Reading the interface between a minibinder and an FtrD-like domain

The target is the FtrD-like domain-containing membrane iron-sulfur protein from Desulfobacterales: MMAPRLTGPFMRALLVFAALLGSTCTQKAPEYPVVQEQDGRVAIRLSIIDDGGVHHFTYKHDDKNINFFIRTDVTGKLQAHFDACYSCFKYKLGYVREGPQVVCIACRIGYDLVDEVWDYIGACAPISLRSKVVGEALVIERKHLEAGQKYF

The starting design is a helical minibinder of 84 residues: QDYRDYLREARERFRGDPRLLRRLERYIRRARRAARRSPEAVARAYREAMRRLIEEFQDDPDYPLALRLAHEAIKALYREAKRQ

The predicted pose of the binder on its target:
């Protein structure tokens, strides 16, 4: 009577685990629905975003997730922001919607979605991203997205 | 909410970081003095406090909490100044 001596999967798992010990993962910003540039611009259909909600997207550039979100301001206009602020961008965490606010995940400071006094109290306020409604879309120029690359 | 609640929390949480605590207490004191003058003076004190925190403490492990406590304390003072 002879029992099998070993299993190969355990030795492979051990070797793979040992190889991973030498790698420290660089934190990467989360991935949201990816948008594509066409002719120097990103266009997002109003039917997706013009509902009073907060909508996150990812623009991929040079192995970075350049994240941004769209909100509706107190006047009913769409506003775009980078998913980053000057004070906390190094954590690569961005903002989460919590009730009537977007909240910086790193520092937990909240900003009212319809409050336009962010400049008075908003050292961690989400950085504005230039956008314009053109026909049935919100349009963001590639240059403006790429200008925020350093925050991701 | 009362700015003193946030200052008390700072004293508890930053016991091991006296340099940060001393600076945060100074920023809140300046904002409190500004609140006697106007809400606009508090807004200026707020911007200076945040600028200093970014410049001097962004690599401090307590930095995210320091940002939040400064923000909440000075926002409370801003609201007090607006009511008067």

The site on the target includes a loop carrying Tyr86, Ser87 and Cys88, the helical Lys90 and Tyr91, and Ala106 and Cys107 leading into a strand with Arg108 and Ile109. It continues from Val117 to Cys124, with Tyr120 and Ile121 in a short helix. The binder faces it with helices 3 and 4 and the loop between them.

All structures and binding effects here are computed predictions, with no experimental measurement behind them. Each design is compared with the template, the best design up to that point.

Does P64L, in helix 4, sacrifice binding strength? No, predicted strength improves. The binder's Pro64 rests against the target's Tyr91 and Cys107. Leucine keeps both and also reaches Ala106, although the binder's Leu67 loses touch with Cys107. A longer nonpolar side chain probably covers this hydrophobic patch more fully. This design becomes the template.

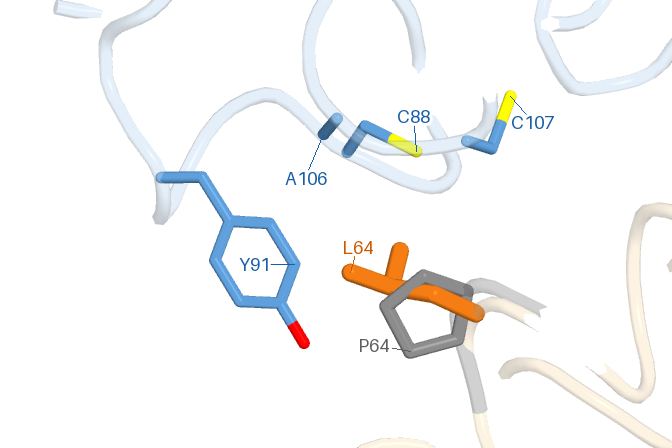
P64L beside the target's Tyr91, Ala106 and Cys107, with the old side chain gray, the new one orange and target residues blue. Throughout, dashed lines are the polar contacts of just the one model drawn; the text goes by what most predictions agree on, which may be fewer bonds.

What's the verdict on Q58Y+Y63W? Unfavourable, with far weaker predicted binding. In the template, the backbone of loop residue Gln58 hydrogen-bonds to the target's Lys90, while Tyr63 in helix 4 lies against the target's Ser87 and hydrogen-bonds to its backbone. With two larger side chains, the binder cannot be placed reliably. Crowding is plausible, but either change could be responsible.

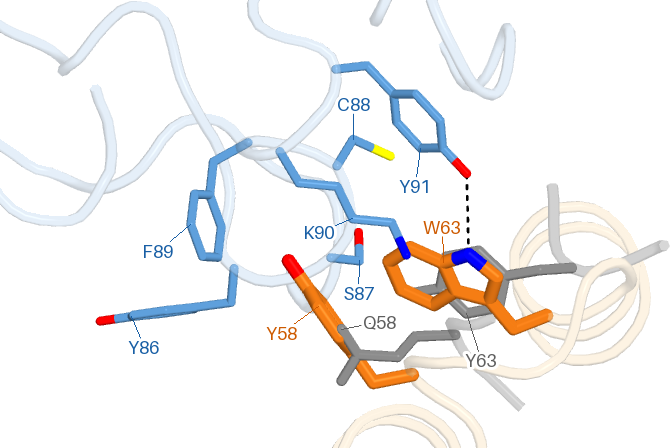
Q58Y+Y63W with the target's residues Tyr86 through Tyr91.

How should A76P, in helix 4, rank against the template? Above it, in predicted binding. Neither alanine nor proline makes a lasting contact with the target, and proline usually disturbs a helix, so the contacts leave this gain unexplained. The change is carried forward.

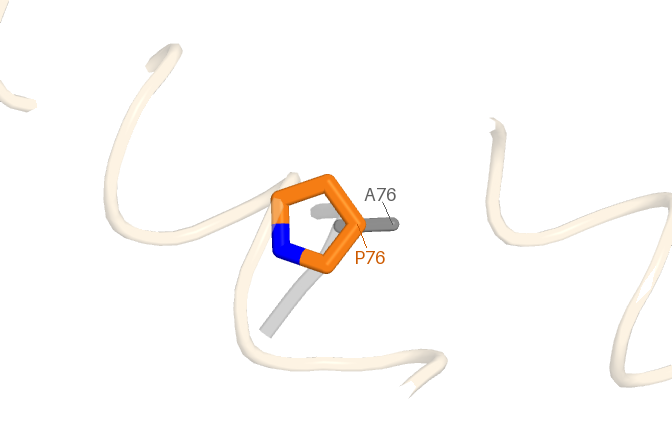
A76P, with no target residue close enough to draw.

Is Y46K, in helix 3, expected to gain affinity? No, predicted affinity falls sharply. The binder's Tyr46 lies against the target's Ile121 and Gly122. Lysine touches both and hydrogen-bonds to the Ile121 backbone. The binder's Arg47 also gains a bond to the target's Asp119 backbone, and its Arg68 meets the target's Arg108. These added contacts don't explain the loss; perhaps a flexible, charged chain is a poor substitute for a broad ring against a nonpolar surface.

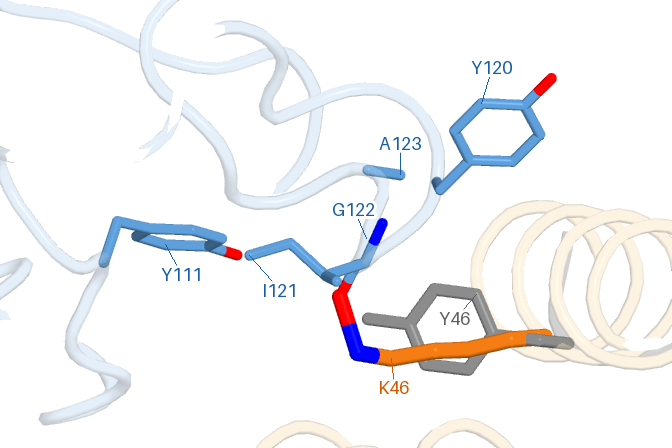
Y46K near the target's Tyr120, Ile121, Gly122 and Ala123.

Is Q58E+L64M better, worse or a tie? Much worse, the prediction says. No dependable binding arrangement emerges to replace the template's, where Gln58 bonds to the target's Lys90 and Leu64 covers its Tyr91, Ala106 and Cys107. Glutamate near a lysine sounds attractive, and methionine remains hydrophobic, yet the pair fails to deliver. We cannot separate their effects.

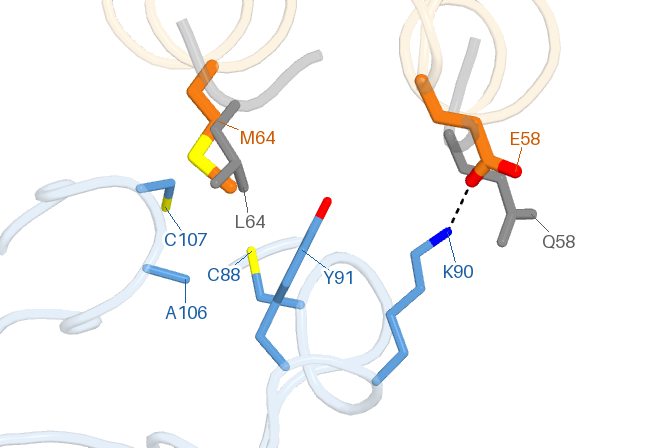
Q58E+L64M with the target's Lys90, Tyr91, Ala106 and Cys107.

Is Y63M likely to strengthen binding? No, it is predicted to weaken it greatly. Methionine has neither the ring nor the hydroxyl of the binder's Tyr63, which hydrogen-bonds to the target's Ser87 backbone, and the binder's placement becomes uncertain. Since this change comes alone, it suggests that tyrosine anchors the interface in a way hydrophobic bulk cannot.

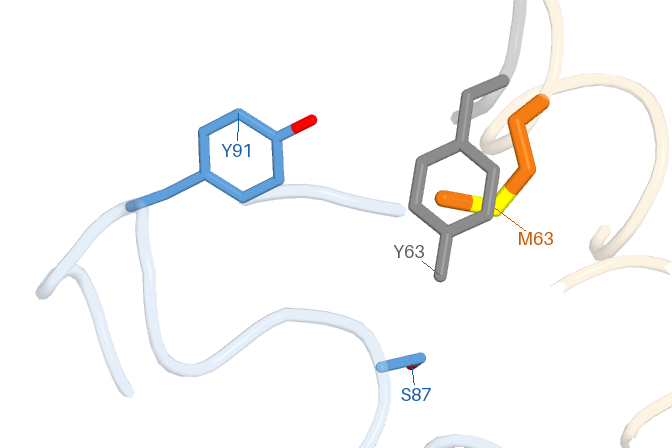
Y63M beside the target's Ser87 and Tyr91.

Does Q58N cost any binding strength? No, computed strength is about the same. Asparagine retains the binder's backbone hydrogen bond to the target's Lys90, adds another bond and nestles against that lysine. The extra contacts bring no clear benefit, perhaps because exposed polar groups are already well satisfied by water. The template keeps Gln58.

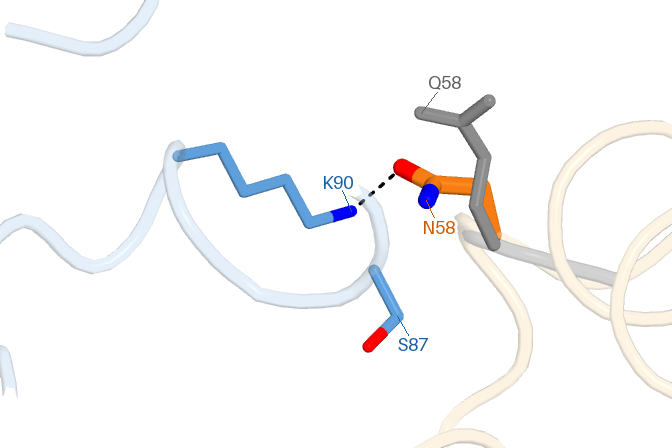
Q58N near the target's Ser87 and Lys90.

What should we make of L67Y, in helix 4? It is unfavourable, with a large drop in modelled binding. The binder's Leu67 sits against the target's Ser87, whereas the tyrosine design finds no convincing position on the target. The likely reading is that this spot suits a compact nonpolar side chain and cannot accommodate a long ring with a polar tip.

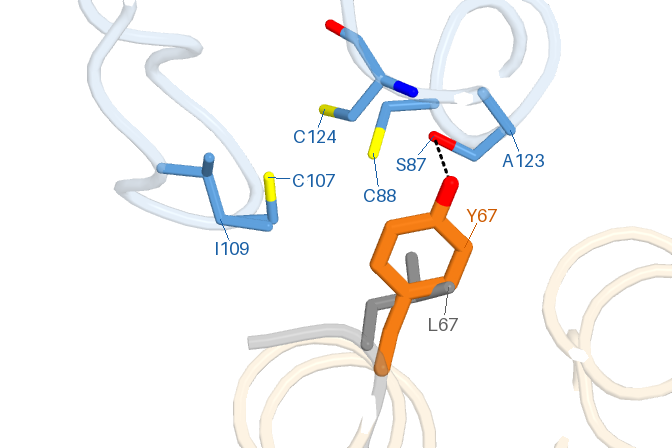
L67Y among the target's Ser87, Cys88, Cys107, Ile109 and Cys124.

Where does A43L+K75M rank against the template? Above it, by prediction. In helix 3, the binder's Ala43 only grazes the target's Tyr120, while leucine settles against it. In helix 4, neither Lys75 nor Met75 holds a steady contact. Leucine against an aromatic ring is an appealing explanation, but neither change is tested alone. Both enter the template.

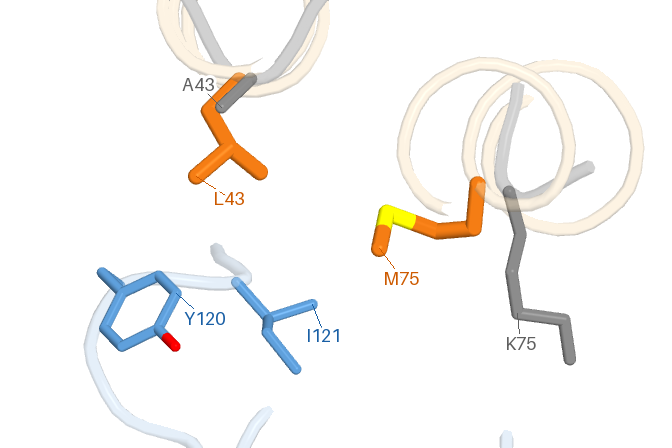
A43L+K75M with the target's Tyr120 and Ile121.

Should we expect higher affinity from L67Q+R68V? No, computed affinity is greatly reduced. In this template, Leu67 touches the target's Ser87 and Cys107, and its helix 4 neighbour Arg68 lies on the target's Ile109. The new design has no trustworthy docking arrangement. Glutamine brings polarity to a largely nonpolar contact and valine shortens the reach toward the strand; either could matter.

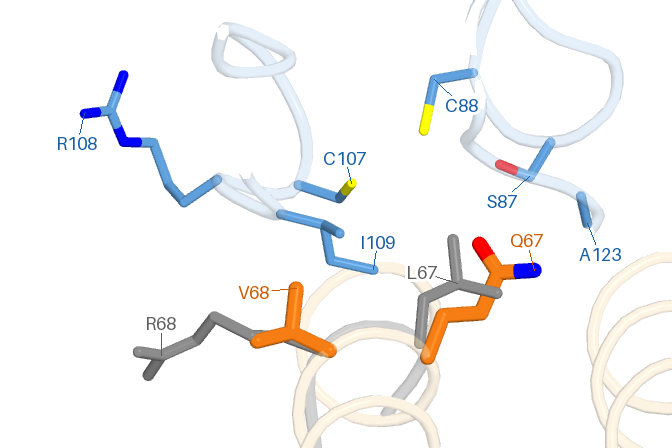
L67Q+R68V laid onto the template's pose, with the target's Ser87, Cys107, Arg108 and Ile109.

Would you call R68M alone better, worse or a tie? Far worse in predicted binding. The binder's Arg68 leans on the target's Ile109, a contact methionine might seem able to copy, yet the complex no longer takes a well-defined form. Arginine's length or charged tip may be needed, though its contact with isoleucine doesn't tell us which.

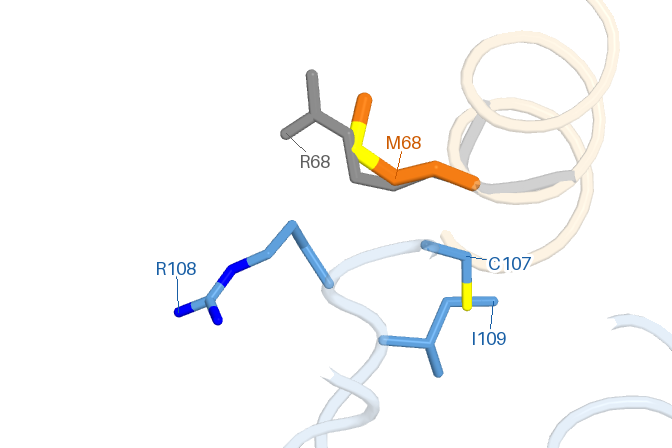
R68M laid onto the template's pose, beside the target's Cys107, Arg108 and Ile109.

Is I54M+R68E likely to tighten binding? No, it probably weakens it considerably. Ile54 in helix 3 touches the target's Tyr86 and Ser87, and Arg68 touches its Ile109; after the changes, the binder's position is unresolved. A negative charge near the target's Arg108 does not rescue the pair. That fits a need for arginine at position 68, although Met54 may contribute.

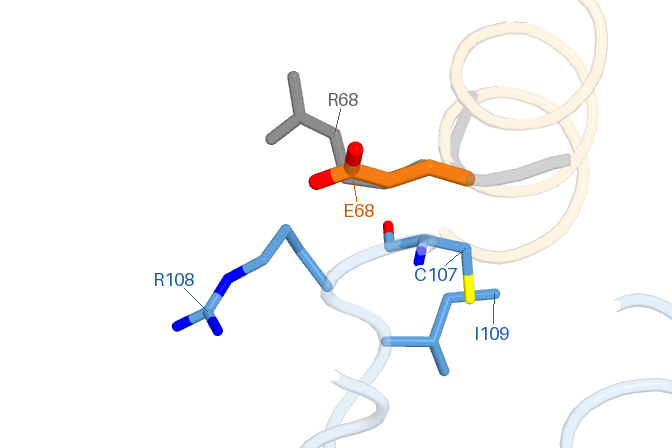
R68E from this design laid onto the template's pose, with the target's Cys107, Arg108 and Ile109.

Does E40R+R51E, both in helix 3, give up binding strength? No, modelled strength improves. Neither position makes a consistent contact with the target, before or after. Elsewhere, the binder's Arg47 gains a contact with the target's Ile121, and its Tyr78 with the target's Val117. Rearranged surface charges may help position these side chains, but that is an inference about the pair. Both changes are kept.

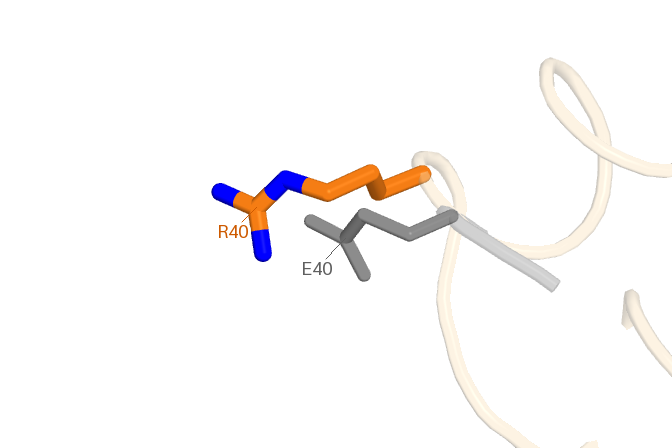
E40R from this design, with no target residue close enough to draw.

What's the verdict on L67N+Y78I, both in helix 4? Unfavourable: predicted binding is much weaker. Leu67 fits against the target's Ser87 and Cys107, but asparagine merely brushes these and their neighbours. Tyr78 rests on the target's Val117, while isoleucine only skims its Tyr120. The binder's Arg47 also loses its hydrogen bond to the Tyr120 backbone. Looser packing at both positions could account for the drop.

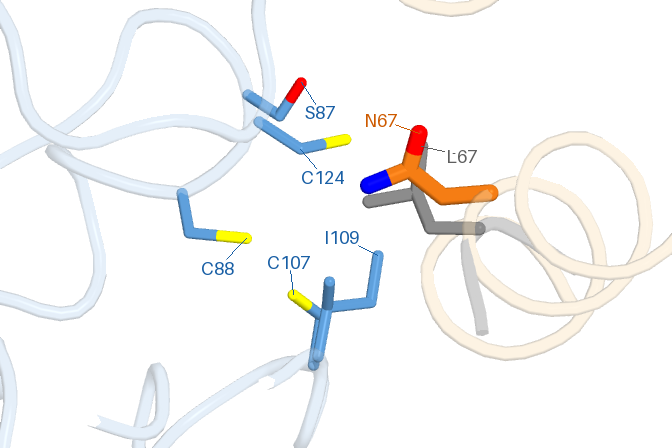
L67N from this design among the target's Ser87, Cys88, Cys107, Ile109 and Cys124.

How does R47F, in helix 3, rank against the template? Below it, in computed binding. The binder's Arg47 lies along the target's Tyr120 and Ile121 and hydrogen-bonds to the Tyr120 backbone. Phenylalanine cannot make that bond and holds no lasting contact. The binder's Tyr78 also leaves the target's Val117, and a new bond from Gln58 to the target's Lys90 does not compensate. Arginine seems to supply both reach and a hydrogen-bond donor.

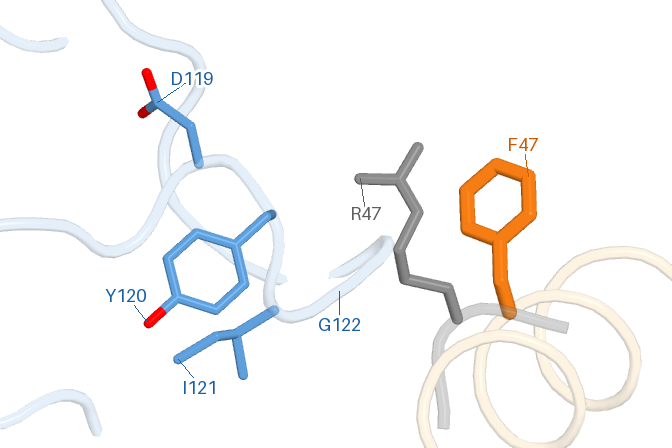
R47F near the target's Asp119, Tyr120, Ile121 and Gly122.

Is R68M+H71L expected to raise affinity? No, predicted affinity drops steeply. In helix 4, Arg68 contacts the target's Arg108 and Ile109, and His71 also contacts Ile109. With both made hydrophobic, no reliable complex is found. R68M alone had a similar effect on an earlier template, so we learn little about Leu71 except that it offers no rescue.

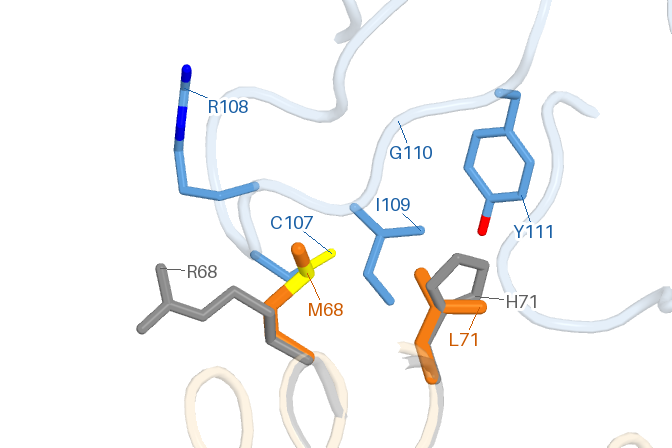
R68M+H71L laid onto the template's pose, with the target's residues Cys107 through Tyr111.

Is I54V+R68A better, worse or a tie? Much worse, as modelled. Valine preserves the contact that the binder's Ile54 makes with the target's Ser87. Alanine, replacing Arg68 on the target's Arg108 and Ile109, only grazes Cys107 and Ile109. The binder shifts, and its Leu67 loses the target's Cys107. Removing arginine is the likelier cause, given the other designs, though valine's share is unknown.

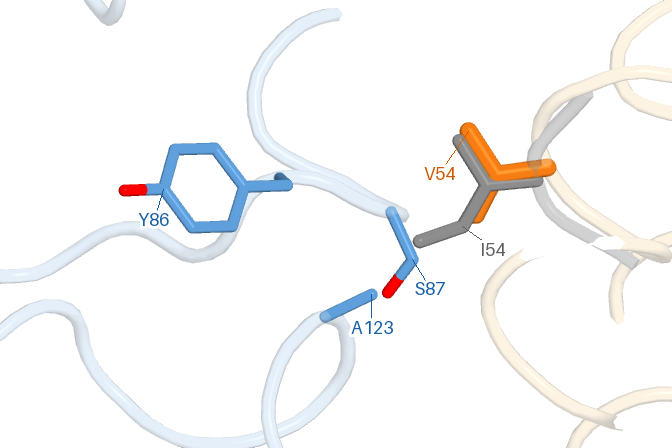
I54V from this design beside the target's Tyr86, Ser87 and Ala123.

The best design overall carries E40R+A43L+R51E+P64L+K75M+A76P. It is predicted to bind far better than the start, with a confidently modelled interface: QDYRDYLREARERFRGDPRLLRRLERYIRRARRAARRSPRAVLRAYREAMERLIEEFQDDPDYLLALRLAHEAIMPLYREAKRQ

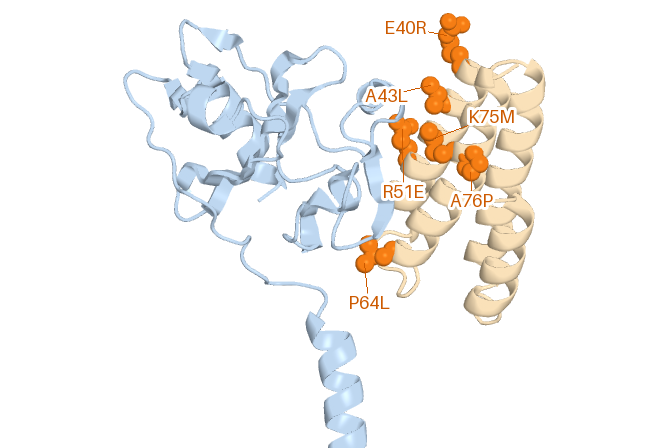
The whole final complex, with the target pale blue, the binder pale orange and side chains that differ from the start as orange spheres.

So what does this target want from a binder? In helix 4, the predictions favour leucine at 64 over the target's Tyr91, Ala106 and Cys107, and leucine at 67 against its Ser87 and Cys107. They favour tyrosine at 63 for bonding to the Ser87 backbone, and arginine at 68 along the target's Arg108 and Ile109. The binder's His71 and Tyr78 add contacts with Ile109 and Val117, though neither is tested alone.

In helix 3, they favour tyrosine at 46 and arginine at 47 against the target's Tyr120 and Ile121 region, with Leu43, gained as part of a pair, on Tyr120. The binder's Met50 provides nonpolar packing on the target's Ala123 and Cys124, and its Ile54 on Ser87. In the loop, glutamine or asparagine serves at 58, and Asp59 forms a salt bridge with the target's Lys90.

The predictions argue against replacing Tyr63 or Arg68, putting lysine at 46 or phenylalanine at 47, and making position 67 bulky or polar. They also show that added contacts need not help, and that changes away from the interface can.